Client: What is the target, and where does the binder sit?

Consultant: It is a YHS domain-containing protein from Actinomycetes, possibly a single domain of it. The site is a largely helical, hydrophobic patch bordered by arginines. Every structure and binding verdict here comes from computation, not experiment.

Client: My binder is an antibody Fv.

Target: MAAPEFDGKCAFALSLGPASKAPAGKPEHALEIDGKTYYFSGAVPKFLFRLIPGSRERADRRWTAG

Starting design: VH: QVQLVQSGAEVKKPGSSVKVSCKASGGTLGISPISWVRQAPGQGLEWMGWIFASFGSTNYAQKFQGRVIITADESSNTAYMELNSLKSEDTAVYYCAKDAYIEYLIKRKKGEKVEEIWGQGTMVTVSS VL: DIVLTQTPLSLPVSLGDQASISCRSSQSLDDGDGYTYLHWYLQKPGQSPKLLIYKVSNRASGVPDRFSGSGSGTDFTLKISRVEAEDLGVYFCSQSLGYYTITFGAGTKLELK

How do they meet?

Consultant: H: and L: mark the binder's heavy and light chains, target residues have no prefix, and numbering is sequential along each chain. H:W50, H:F52 and H:F55 gather around L16, the third heavy loop covers L51 and I52, and L:D31 forms a salt bridge with R58. Each step starts from the best design so far, the parent.

Client: What does Y to D at position H:101 do?

Consultant: It is computed to be strongly unfavorable. The tyrosine only grazes I52 and P53, yet with aspartate no reliable binding pose emerges. A charge may be poorly tolerated beside that nonpolar surface.

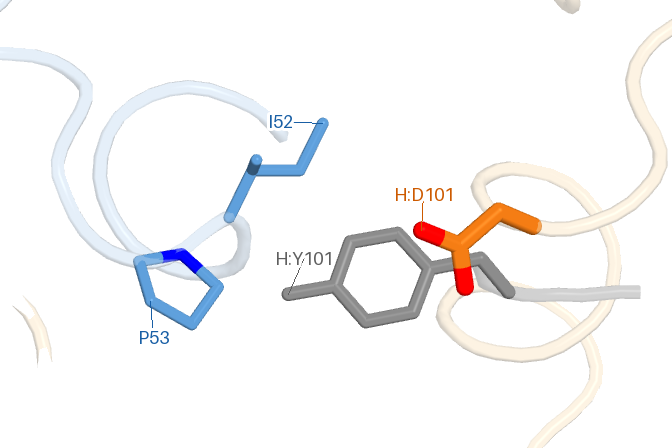
Y to D at position H:101 near I52 and P53, with the old side chain gray, the new one orange and target residues blue. In every panel, a dashed line is a polar contact in that particular model; a bond that most other predictions lack is treated as absent in the text.

Client: And F to L at position H:52?

Consultant: This replacement is computed to be highly unfavorable. The phenylalanine rests against L16 and L48, whereas the variant cannot be placed with confidence. Leucine is also hydrophobic, so the ring's size or shape probably matters.

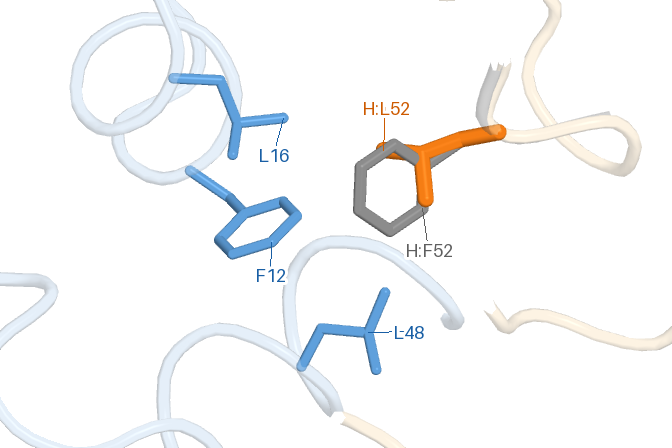
F to L at position H:52, overlaid on the parent's pose beside F12, L16 and L48.

Client: How about G to T at position L:98?

Consultant: That is computed to be favorable, and it becomes the parent. Glycine skims S15 and R58, while threonine settles against G17 in a shifted pose. Backbone hydrogen bonds link L:L97 to R62 and L:Y99 to L16, and H:Y101 reaches L16. These gains seem to outweigh the loss of some heavy-chain contacts with F47, L48 and L51.

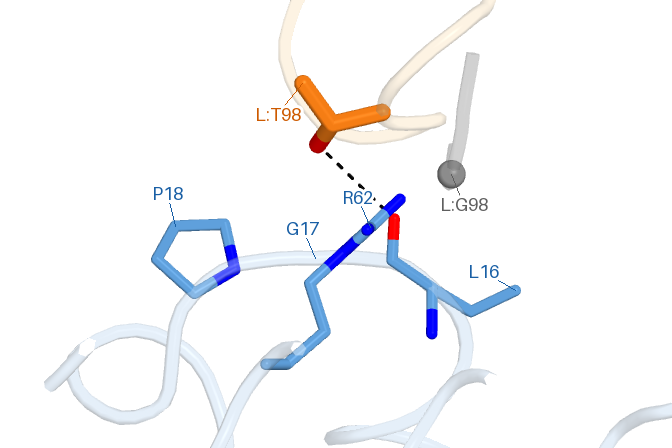
G to T at position L:98, with the old binder overlaid on the new pose near L16, G17, P18 and R62.

Client: What about S to T at position H:54?

Consultant: The step is computed to be very unfavorable. Both side chains merely brush V44, so the contacts do not explain it.

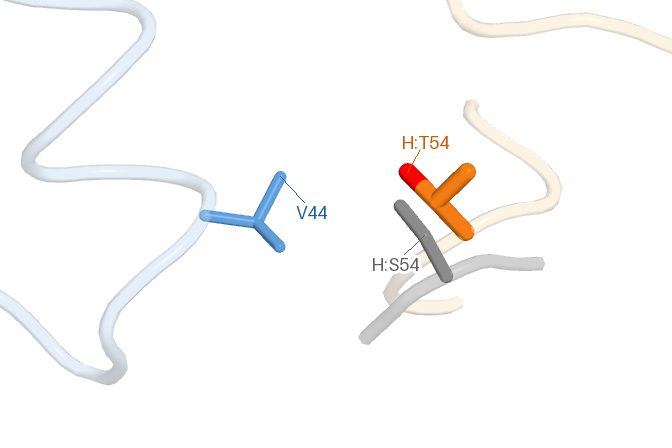
S to T at position H:54, beside V44.

Client: And R to K at position H:108 with D to L at position L:31?

Consultant: Together they are computed to be unfavorable. Lysine loses the arginine's contact with P53, and leucine only grazes R58 and R61, without the aspartate's backbone hydrogen bond to R61. The pose shifts, restoring contacts with F47, L48 and L51 but breaking hydrogen bonds to K21 and R62. Neither replacement can be blamed alone.

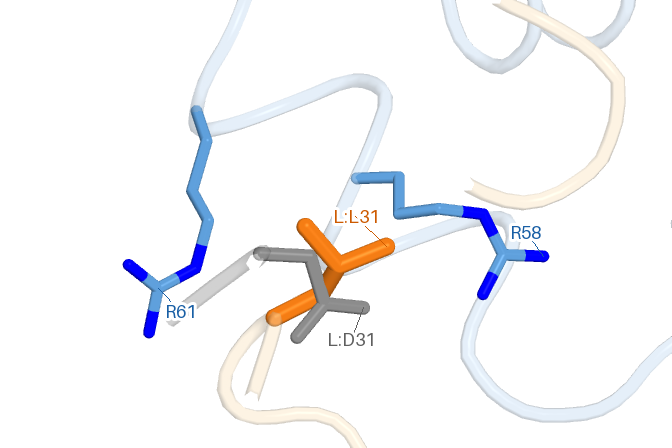
D to L at position L:31, near R58 and R61.

Client: What happens with G to Y at position L:32?

Consultant: It is computed to be strongly unfavorable. Glycine hardly reaches R61, while tyrosine lies against E57 and R61 and hydrogen-bonds to the R58 backbone. However, L:D31 loses its bond to R61, H:F52 leaves F12, and L:Y99 stops packing against L16. The local gain apparently disturbs the wider fit.

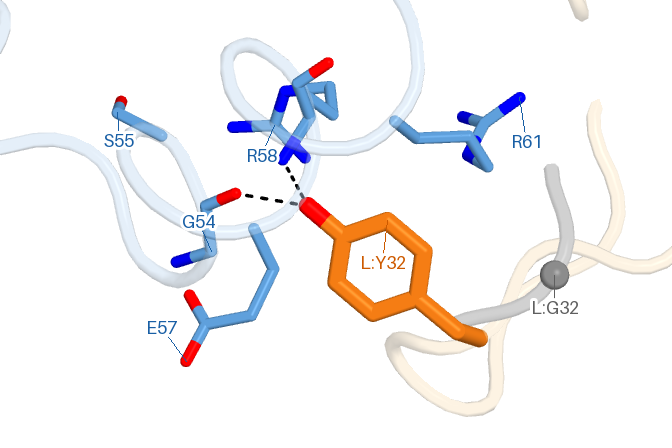
G to Y at position L:32, near E57, R58 and R61.

Client: Take F to W at position H:55 with D to I at position L:31.

Consultant: The pair is computed to be favorable, and both carry forward. Tryptophan keeps the phenylalanine's contacts with F12, V44 and P45. Isoleucine lies against R58 and R62, while the backbone hydrogen bond to R61 passes to L:G32, and H:W50 leaves L16. A broader ring may help, as may packing along the arginines' nonpolar stems, but the effects cannot be separated.

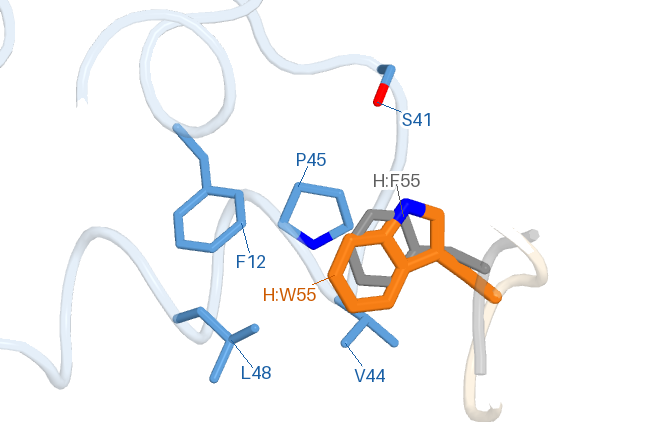
F to W at position H:55, among F12, S41, V44, P45 and L48.

Client: What of Y to K at position L:35?

Consultant: That one is computed to be unfavorable. Neither residue contacts the target consistently, so the effect looks indirect. Packing is gained at L16 and R58, but the backbone hydrogen bonds from L:G32 to R61 and L:L97 to R62 disappear.

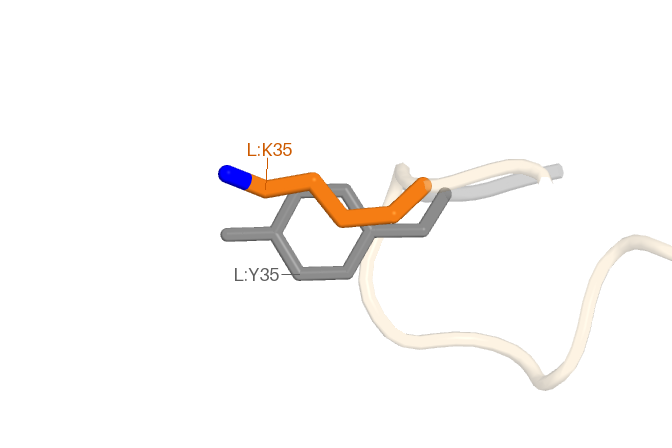
Y to K at position L:35, with the old binder overlaid on the new pose and no target residue near enough to draw.

Client: And I to V at position H:106 with G to A at position L:32?

Consultant: This combination is computed to be highly unfavorable. In the parent, H:I106 touches L51 and the L:G32 backbone bonds to R61, but the variant has no dependable pose. Reduced packing or lost backbone flexibility could be responsible.

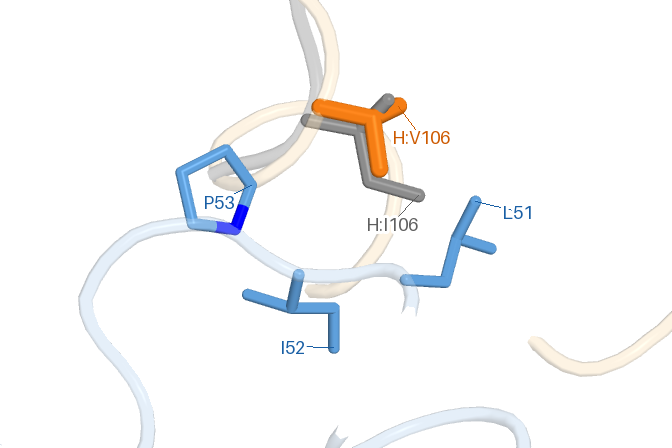
I to V at position H:106, overlaid on the parent's pose near L51, I52 and P53.

Client: How does T to N at position L:98 fare?

Consultant: It is computed to be favorable, giving a new parent. Threonine contacts G17 and P18, while asparagine keeps only P18. Elsewhere, L:D33 gains a salt bridge with R58, H:W50 replaces H:F52 against L16, and L:Y100 leaves P18. The benefit may come from that salt bridge.

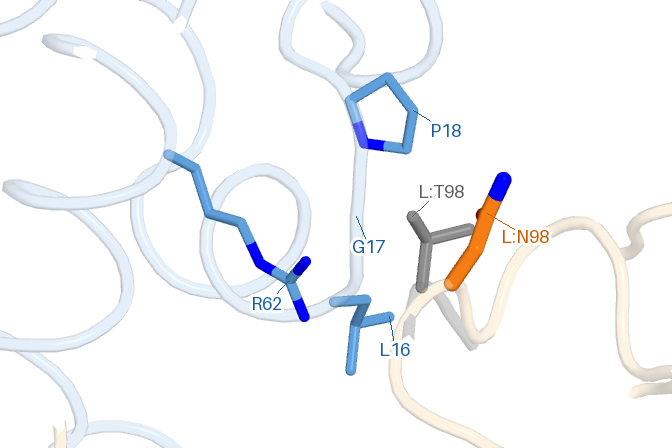
T to N at position L:98, near L16, G17, P18 and R62.

Client: What about I to K at position L:31 with Y to V at position L:99?

Consultant: Jointly they are computed to be very unfavorable. The parent's isoleucine meets R61 and R62, and its tyrosine holds L16 through packing and a backbone hydrogen bond. No trustworthy pose remains afterward. The arginines may repel lysine, though losing the ring could also matter.

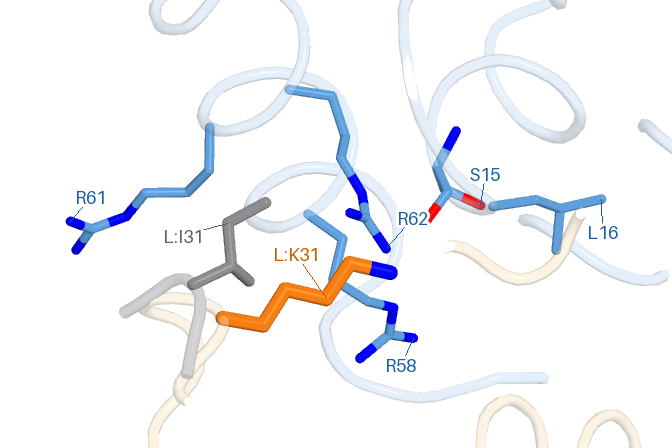
I to K at position L:31, overlaid on the parent's pose near R58, R61 and R62.

Client: And I to W at position L:31?

Consultant: The replacement is computed to be strongly unfavorable. Tryptophan keeps R61 and adds a backbone hydrogen bond to it, but gives up R62. H:W55 gains L48 while losing A13 and its hydrogen bond to S41, so the bulk perhaps unsettles distant contacts.

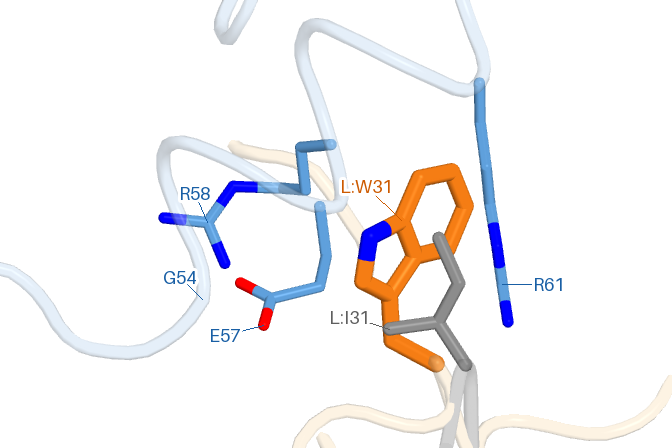
I to W at position L:31, with the old binder overlaid on the new pose near E57, R58 and R61.

Client: What does S to R at position H:54 do?

Consultant: It is computed to be roughly neutral, so the parent stays. Arginine rests on V44, which serine scarcely reaches. Since threonine fares badly here, branching near the backbone may matter more than length.

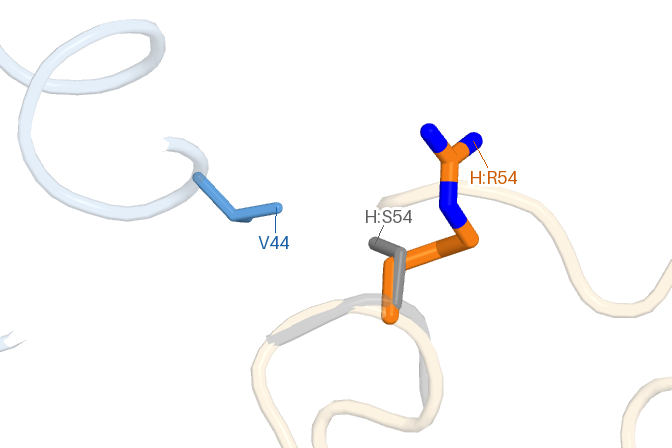
S to R at position H:54, beside V44.

Client: How about Y to Q at position L:100?

Consultant: That is computed to be highly unfavorable. Tyrosine spans L16, G17 and K21 and hydrogen-bonds to the A13 backbone. Glutamine retains only L16, suggesting that this spot suits a broad ring with a polar tip.

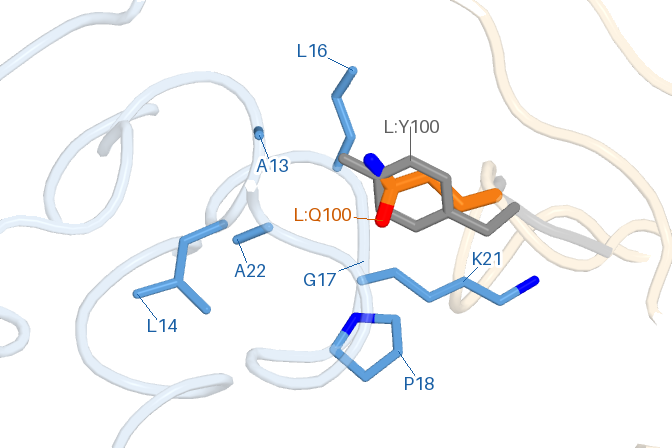
Y to Q at position L:100, near A13, L16, G17 and K21.

Client: And Y to I at position L:99?

Consultant: This step is computed to be unfavorable. Isoleucine preserves both the packing and the backbone hydrogen bond with L16. The cost may lie elsewhere: despite some new packing, H:W50 leaves L16, H:F52 leaves F12, and H:N59 loses its hydrogen bond to K21.

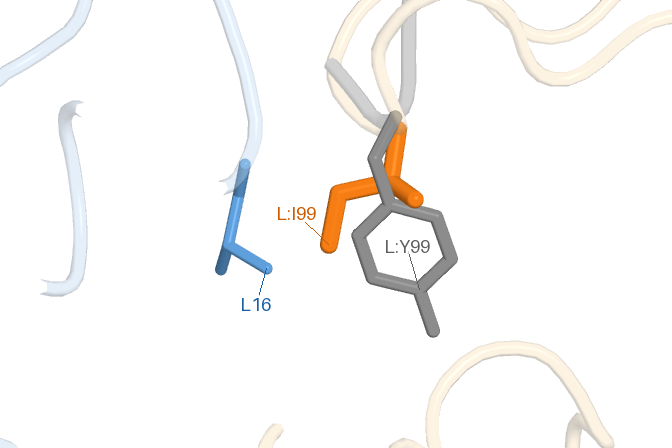
Y to I at position L:99, beside L16.

Client: What about S to I at position H:54 with Y to I at position L:100?

Consultant: The pair is computed to be strongly unfavorable. H:I54 packs against V44 and L48, going beyond serine's light touch. L:I100 keeps G17 and K21 but loses L16 and the A13 bond, and heavy-chain hydrogen bonds to S41 and K21 vanish. Either the branching or the missing tyrosine could contribute.

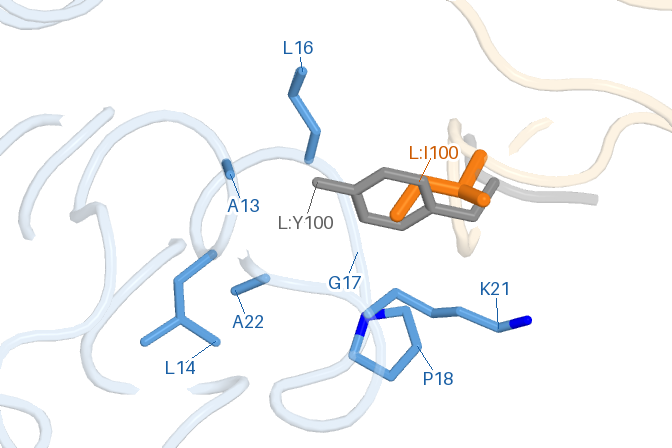
Y to I at position L:100, near A13, L16, G17 and K21.

Client: Which design is best overall?

Consultant: The one carrying F to W at position H:55, D to I at position L:31 and G to N at position L:98, reached through threonine. It is computed to be far more favorable than the start, with a confidently predicted interface.

Final design: VH: QVQLVQSGAEVKKPGSSVKVSCKASGGTLGISPISWVRQAPGQGLEWMGWIFASWGSTNYAQKFQGRVIITADESSNTAYMELNSLKSEDTAVYYCAKDAYIEYLIKRKKGEKVEEIWGQGTMVTVSS VL: DIVLTQTPLSLPVSLGDQASISCRSSQSLDIGDGYTYLHWYLQKPGQSPKLLIYKVSNRASGVPDRFSGSGSGTDFTLKISRVEAEDLGVYFCSQSLNYYTITFGAGTKLELK

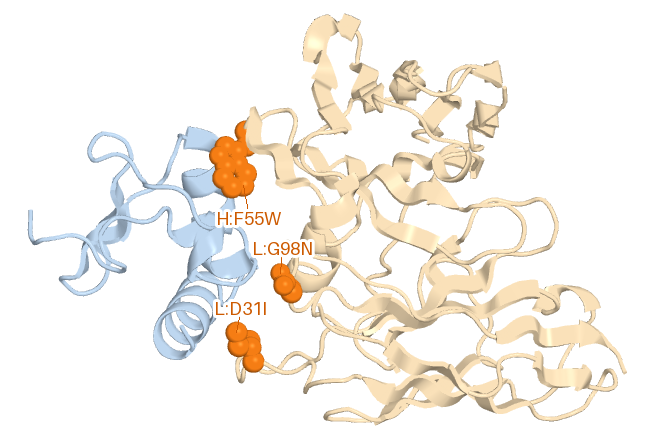
The final complex, with the target pale blue, the binder pale orange and side chains that differ from the start as orange spheres.

Client: So what does this target want from a binder?

Consultant: The predictions favor aromatic rings at H:52 and H:55 against the patch around F12, with aliphatic residues at H:102, H:105 and H:106 covering I52. Around L16 they favor tyrosines at H:101, L:99 and L:100, with asparagine at L:98 beside P18. At the arginine edge, the preferred design has isoleucine at L:31, glycine at L:32 for a backbone bond to R61, and aspartate at L:33 paired with R58.

They disfavor removing the rings at H:52, H:101, L:99 or L:100, putting bulky aromatics at L:31 or L:32, placing lysine at L:35 and, probably, branching near the backbone at H:54. A new local contact appears worthwhile only when the wider hydrogen-bond network survives.